# Substitutions in a minibinder against a DUF2004 protein

The target is a DUF2004 domain-containing protein from the Chryseobacterium group. Its binding site spans several β-strands and adjoining loops, where acidic side chains lie among aromatic and aliphatic ones. The binder is a helical protein of 63 residues. All structures and outcomes described here are computational predictions, untested by experiment.

Target sequence: MKIIYYLFLILMLASCSKNSSQPKNDSSMKYFETLNFKNLTDSYISKDINIDGNKISIDLNFENNQPTTKELKNLNQFLDKLSKTVETNDSRIKSEFKSPNENSVKDYITHHLSEISTDELQHLIDVKDKSKTDEVRLLEKLRLKRIGIYPQDNNQYSVFDYTIGEELTQYLIVILTDKEGKIIDITMES

Starting binder sequence: SEKEEMIEKLIKVLEEFEKEAEGDPELVKKVSKLAIEVIREGDLEDLEKAYKYVRRQLPRAKS

Modelled complex:
Amino acid sequence: MKIIYYLFLILMLASCSKNSSQPKNDSSMKYFETLNFKNLTDSYISKDINIDGNKISIDLNFENNQPTTKELKNLNQFLDKLSKTVETNDSRIKSEFKSPNENSVKDYITHHLSEISTDELQHLIDVKDKSKTDEVRLLEKLRLKRIGIYPQDNNQYSVFDYTIGEELTQYLIVILTDKEGKIIDITMES
Amino acid sequence: SEKEEMIEKLIKVLEEFEKEAEGDPELVKKVSKLAIEVIREGDLEDLEKAYKYVRRQLPRAKS
Repeated sequence: MKIIYYLFLILMLASCSKNSSQPKNDSSMKYFETLNFKNLTDSYISKDINIDGNKISIDLNFENNQPTTKELKNLNQFLDKLSKTVETNDSRIKSEFKSPNENSVKDYITHHLSEISTDELQHLIDVKDKSKTDEVRLLEKLRLKRIGIYPQDNNQYSVFDYTIGEELTQYLIVILTDKEGKIIDITMES
Repeated sequence: SEKEEMIEKLIKVLEEFEKEAEGDPELVKKVSKLAIEVIREGDLEDLEKAYKYVRRQLPRAKS
């Protein structure tokens, strides 16, 4: 299956060989195609992107404007895998909620069910849907809002901020990953 | 020392955060109080955690 997919991609690239009219930047990357990473003018770059139909803010946070070739390679690999990392993080939130152990996801849901007014809760979740608990319905409202990337930090490479609504709460579920997208920690932060 | 270097990084990112978040003085007070407490009483691990916490707050304040 994967071999057939790769062969198809190669054929598509060959048939599209004459489509580009703009000069390509050798340092361009997914989501940041117009940015010249070899000649950065800013250490902070932010934009909105779309992942699986959801608008998400993404930011790059450089300590200096001269990332190494290795740091750029790692960033490129991370950005190529970003949609899959989001998928993994979304699944992990669901499995944390179902875990018998105490964790930040359960704490977030319990806190907000007790603190959100009845009126606001009824606008946020469908209390008439008897196929699910209020906890599950609220969990389904927890959405990825922002991805922060720190290309020169090998330990806390990325930050994924989840909220049920920034108008309702200052609290976030925050997933921290390394440069391979491996989850390091999941916390409730404000 | 590593601790002194981390304190300097924390102070620098805190100064940036205070400028970006000036429109939310209660958030500034909360984050600054945490940073000061960690500078006064924290070890290197605590300082690194505080630095990375304030660093994460910076883009949140810009949005």

Each candidate is made from, and compared with, the best design so far, called the template. Substitutions always refer to the binder.

## 1. R55Q, R56E, Q57K and P59V

All four positions lie in helix 3. Arg55 contacts target Tyr150 and Asp153, while Arg56 pairs with target Glu189 and touches Arg146, Gln156, Val159 and Leu176. Gln57 hydrogen-bonds to the backbone of target Ser190, and Pro59 rests against target Tyr44, Asp59 and Arg146.

Against the template, this candidate loses heavily on predicted binding. No reliable binding arrangement emerges. Removing two arginines from an acidic interface is a plausible cause, although no substitution is isolated.

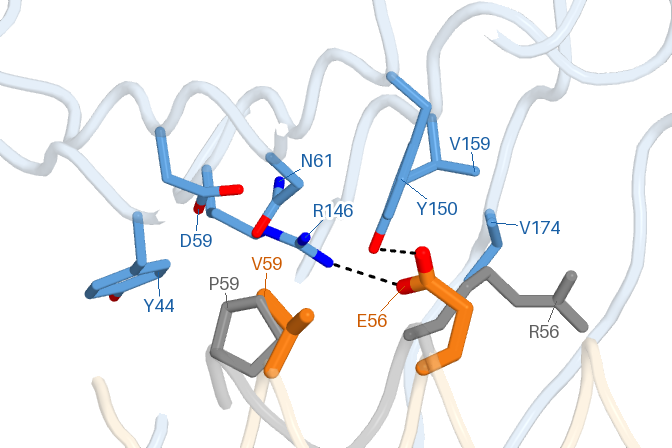
R56E and P59V near target Tyr44, Arg146 and Val159, with old side chains gray, new ones orange and target residues blue. Throughout, dashed lines are the polar contacts of just the one model drawn; the discussion ignores those that don't recur across predictions.

## 2. K52P and Y53R

In helix 3, Lys52 forms a salt bridge with target Asp153 and touches Gln156, while Tyr53 hydrogen-bonds to the backbone of target Ser190.

According to the model, the pair greatly diminishes binding. The binder cannot be placed with confidence. Proline may disrupt the helix, but its effect cannot be separated from the loss of tyrosine.

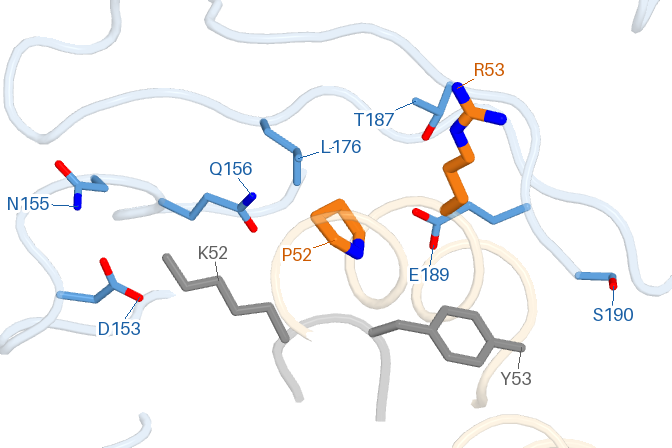
Y53R and K52P, overlaid on the template's pose, near target Asp153, Gln156 and Ser190.

## 3. Y53H, R55K, R56F and K62M

This candidate replaces Tyr53, Arg55 and Arg56, whose target partners include Ser190, Asp153 and Glu189 respectively, and Lys62, which meets target Tyr44 at the end of helix 3.

The variant is predicted to bind far worse, and its position on the target is unresolved. Phenylalanine's inability to form the Arg56 salt bridge is one of several possible reasons.

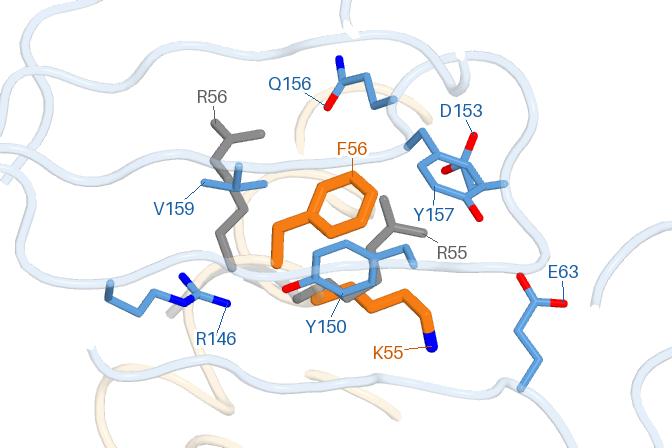
R56F and R55K, overlaid on the template's pose, near target Tyr150, Asp153 and Val159.

## 4. K52T and R55W

Lys52 and Arg55 both pair with target Asp153, and Arg55 also lies against target Tyr150.

Relative to the template, predicted binding falls sharply. No dependable complex is found, perhaps because Asp153 loses both cationic partners at once.

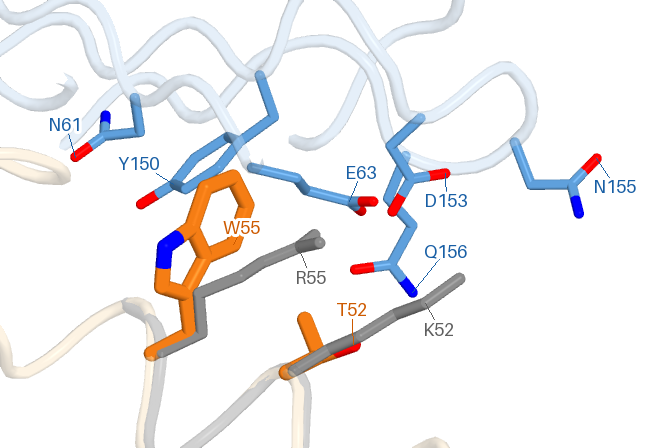
R55W and K52T, overlaid on the template's pose, near target Tyr150 and Asp153.

## 5. K19E, V38A, P59A and K62R

Lys19 in helix 1 and Val38 in helix 2 make no persistent target contact. Pro59 and Lys62 both touch target Tyr44, with the proline also meeting target Asp59 and Arg146.

The model indicates that these substitutions enhance binding, and the candidate becomes the template. Arg62 retains the Tyr44 contact, whereas Ala59 only grazes the surface. Binder Arg60 now leans on target Arg146, while Arg56 releases target Arg146 and Leu176. Removing a helical proline may let this segment settle more favorably, but the credit belongs to the set.

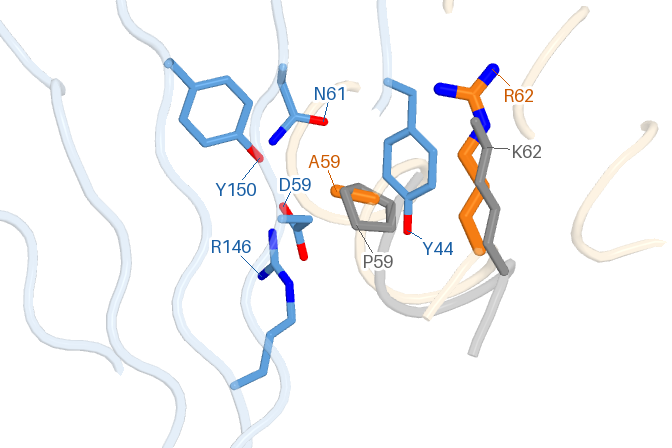
P59A and K62R near target Tyr44, Asp59 and Arg146.

## 6. M6I, K30E, L34V and K52H

Met6 in helix 1 and Leu34 in helix 2 lack stable target contacts. Lys30, also in helix 2, hydrogen-bonds to target Ser190, and Lys52 pairs with target Asp153.

The variant is expected to bind about as well as the template, which is retained. Glu30 scarcely reaches Ser190, but His52 hydrogen-bonds to target Asp153 and contacts Asn155 and Gln156. Arg55 gains a hydrogen bond to the backbone of target Asn61. These gains may offset the losses.

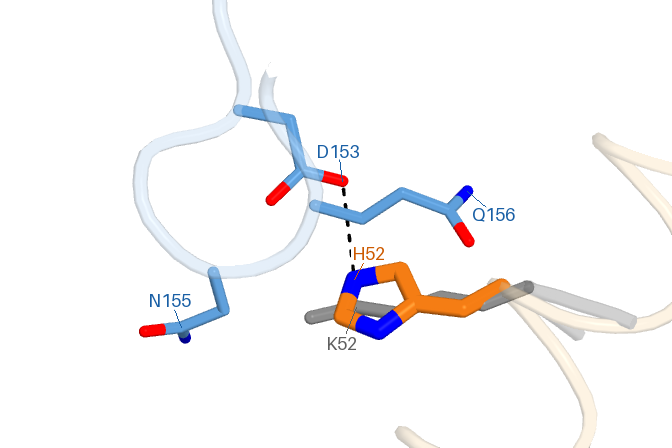
K52H near target Asp153, Asn155 and Gln156.

## 7. K9V and R56Y

Lys9 in helix 1 merely brushes target Glu63, whereas Arg56 engages target Gln156, Val159 and Glu189.

Against the template, the pair loses by a wide margin in computed binding. No convincing pose remains. Because Lys9 contributes so little contact, exchanging the charged Arg56 for a neutral ring is the likelier cause.

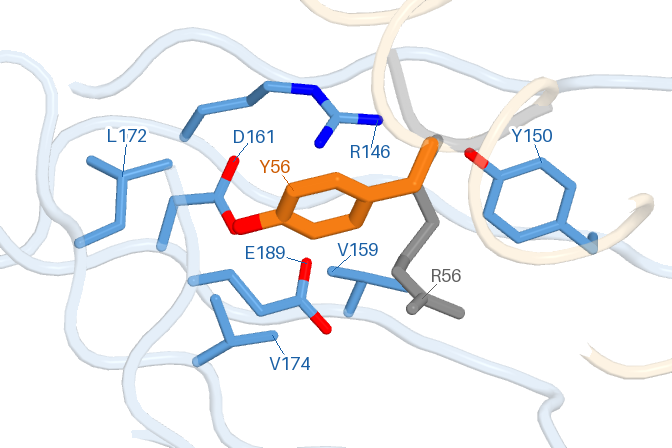
R56Y, overlaid on the template's pose, near target Val159, Asp161 and Glu189.

## 8. K30Y and A59E

Lys30 hydrogen-bonds to target Ser190, and Ala59 sits lightly over the patch around target Asp59 and Arg146.

In the model, these substitutions diminish binding. Tyr30 makes no lasting contact, and Glu59 brings negative charge close to target Asp59 and Asp161. Repulsion is a reasonable explanation, although the lost hydrogen bond may contribute.

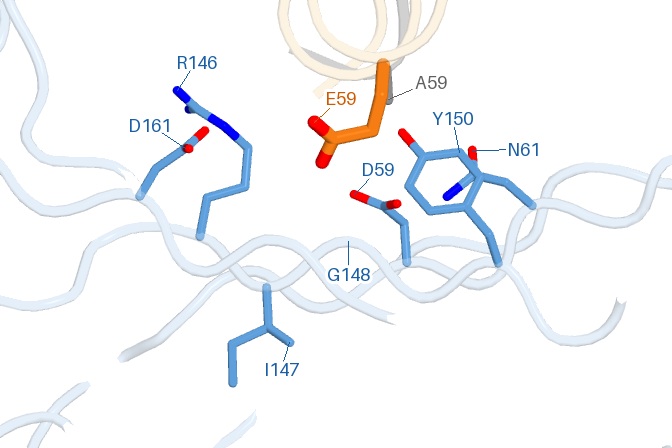
A59E near target Asp59, Arg146 and Asp161.

## 9. K52L and A59Q

Lys52 contacts target Asp153 and Gln156, while Ala59 makes only glancing contact with the strands.

Predicted binding is about the same, and the template stands. Leu52 keeps the Gln156 contact without the salt bridge. Gln59 hydrogen-bonds to target Asp59 and touches Arg146 and Gly148. A neutral amide apparently suits this patch better than a carboxylate, and the charge at binder position 52 seems dispensable in this combination.

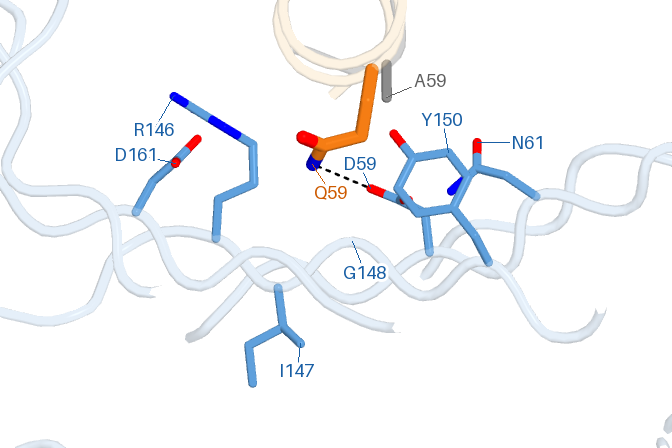
A59Q near target Asp59, Arg146 and Gly148.

## 10. M6V and L47I

Neither Met6 in helix 1 nor Leu47 in helix 3 consistently touches the target.

Against the template, the pair wins on predicted binding, and both substitutions are carried forward. Neither new residue makes a stable target contact, so the contacts do not explain the gain. Altered packing within the binder is one possibility.

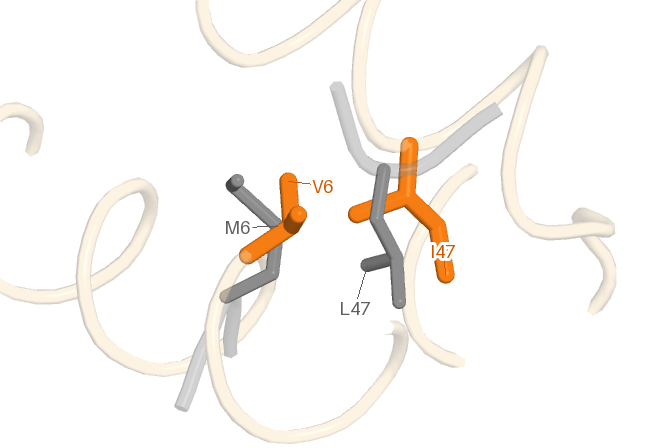
M6V and L47I, with no target residue near enough to be drawn.

## 11. R55W and R56Q

Arg55 and Arg56 form salt bridges with target Asp153 and Glu189, respectively, and lie against target Tyr150 and Val159.

The model suggests greatly diminished binding. Trp55 spreads over target Asn61, Phe62, Glu63 and Tyr150, and Gln56 also meets Tyr150. Both salt bridges disappear, as do the hydrogen bonds from binder Tyr53 and Gln57 to target Ser190. The added aromatic contact appears unable to replace this polar network.

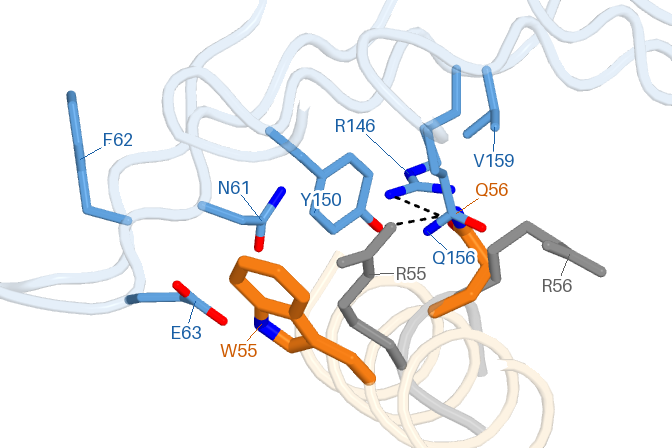
R55W and R56Q near target Asn61, Phe62, Glu63 and Tyr150.

## 12. R56H and R60A

Arg56 and Arg60, a turn apart in helix 3, share target Glu189. Arg60 also pairs with target Asp161 and rests against Leu172 and the like-charged Arg146.

The variant is expected to bind much worse. It adopts a different pose, with His56 on target Leu172 and Ser190 and Ala60 disengaged. The arginines probably help fix the helix's position on the strands.

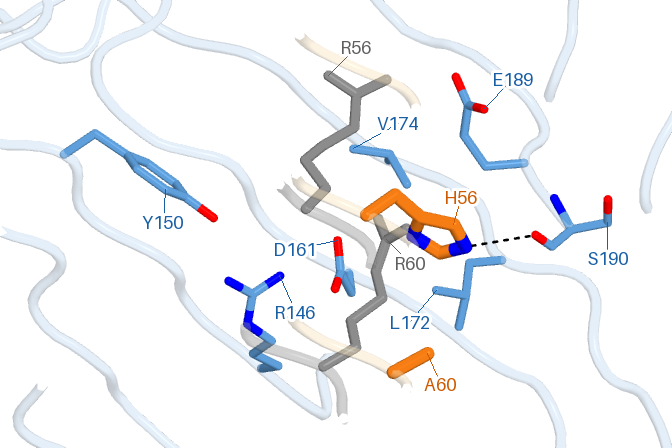
R56H and R60A near target Asp161, Leu172, Glu189 and Ser190.

## 13. R56H and A59M

Arg56, a partner of target Glu189, now changes together with Ala59, which skims target Arg146 and its neighbors.

Compared with the template, the candidate loses heavily on modelled binding. His56 hydrogen-bonds to target Asp161 and Glu189, and Met59 covers target Arg146, Gly148 and Val159. However, the binder shifts, breaking the salt bridges from Lys52 to target Asp153 and from Arg60 to target Asp161. Histidine, shorter and mostly neutral, may reach the acids only by displacing the helix.

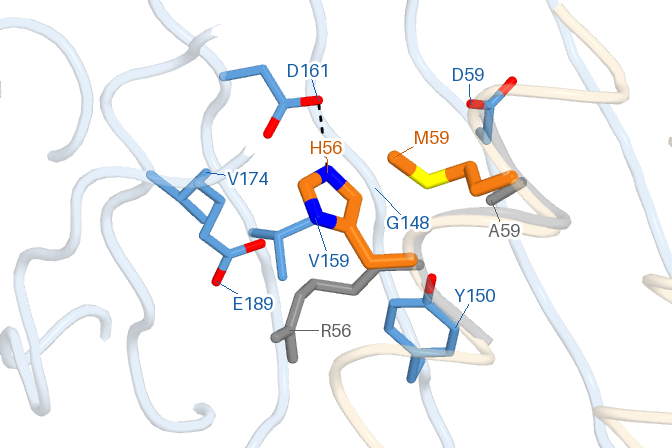
R56H and A59M near target Gly148, Val159, Asp161 and Glu189.

## 14. A59H, R60W, R62K and S63T

Ala59 lightly touches the strands, and Arg60 bridges target Asp161 and Glu189. Arg62 and the backbone of the terminal Ser63 both engage target Tyr44.

According to the model, the set diminishes binding. His59 hydrogen-bonds to target Arg146, and Trp60 contacts target Leu172 and Ser190. Lys62 stays on Tyr44, which Thr63 hardly reaches. The pose shifts, and binder Lys30 and Lys52 lose their partners. Loss of the Arg60 salt bridges is a plausible cause, though it is not isolated.

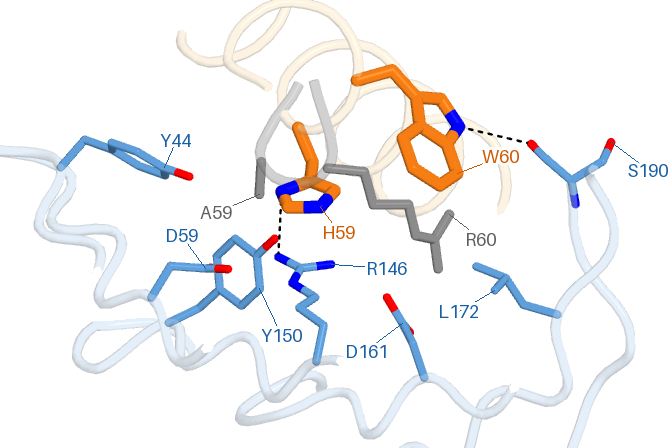
R60W and A59H near target Arg146, Asp161, Leu172 and Ser190.

## 15. K30E, Y51R, A61F and R62K

Lys30 hydrogen-bonds to target Ser190 and Arg62 lies against target Tyr44. Tyr51 and Ala61, in helix 3, have no regular target partner.

The variant is predicted to bind worse. Lys62 preserves the Tyr44 contact, but Glu30 and Arg51 only graze the target and Phe61 finds no partner. Target Ser190 loses its hydrogen bonds from binder positions 30 and 53, which may account for the decline.

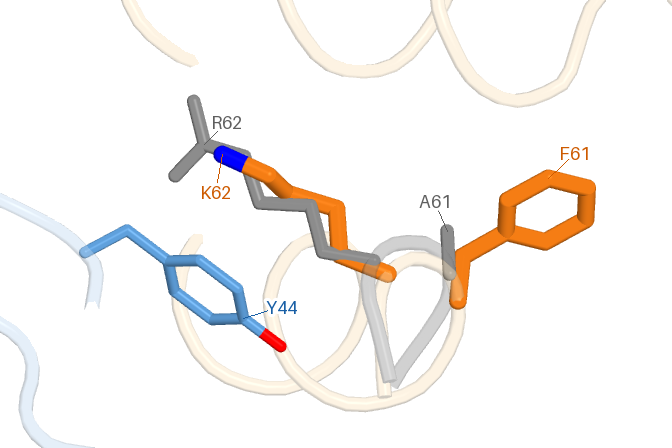
R62K and A61F near target Tyr44.

## The final design and what the target favors

Candidate 10 is the best design overall. It carries M6V, K19E, V38A, L47I, P59A and K62R, has a confidently modelled interface, and is predicted to bind better than the starting design.

Final binder sequence: SEKEEVIEKLIKVLEEFEEEAEGDPELVKKVSKLAIEAIREGDLEDIEKAYKYVRRQLARARS

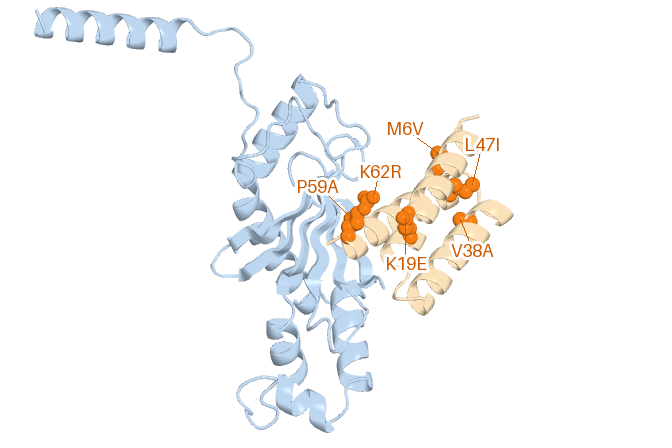
The final complex, with the target pale blue, the binder pale orange and side chains that differ from the start shown as orange spheres.

The predictions favor a helix that presents arginines to the target's acids: Arg55 to Asp153, Arg56 to Glu189, and Arg60 to Asp161 and Glu189. Arginine probably suits these positions because it combines charge with enough length to lie against target Tyr150, Val159 or Leu172. Every candidate replacing one of them fares worse, although each also carries other substitutions. Around this center, the favored design keeps hydrogen bonds from Lys30, Tyr53 and Gln57 to target Ser190, and a long basic side chain at position 62 against target Tyr44.

Binder position 52 appears more permissive, accepting histidine or leucine in the combinations tried, and position 59 accommodates alanine or glutamine. Conservative hydrophobic changes outside the interface can also improve predicted binding. The predictions argue against an acid at position 59, a proline at 52, and above all the exchange of the central arginines for aromatic or shorter side chains, even when these make new contacts.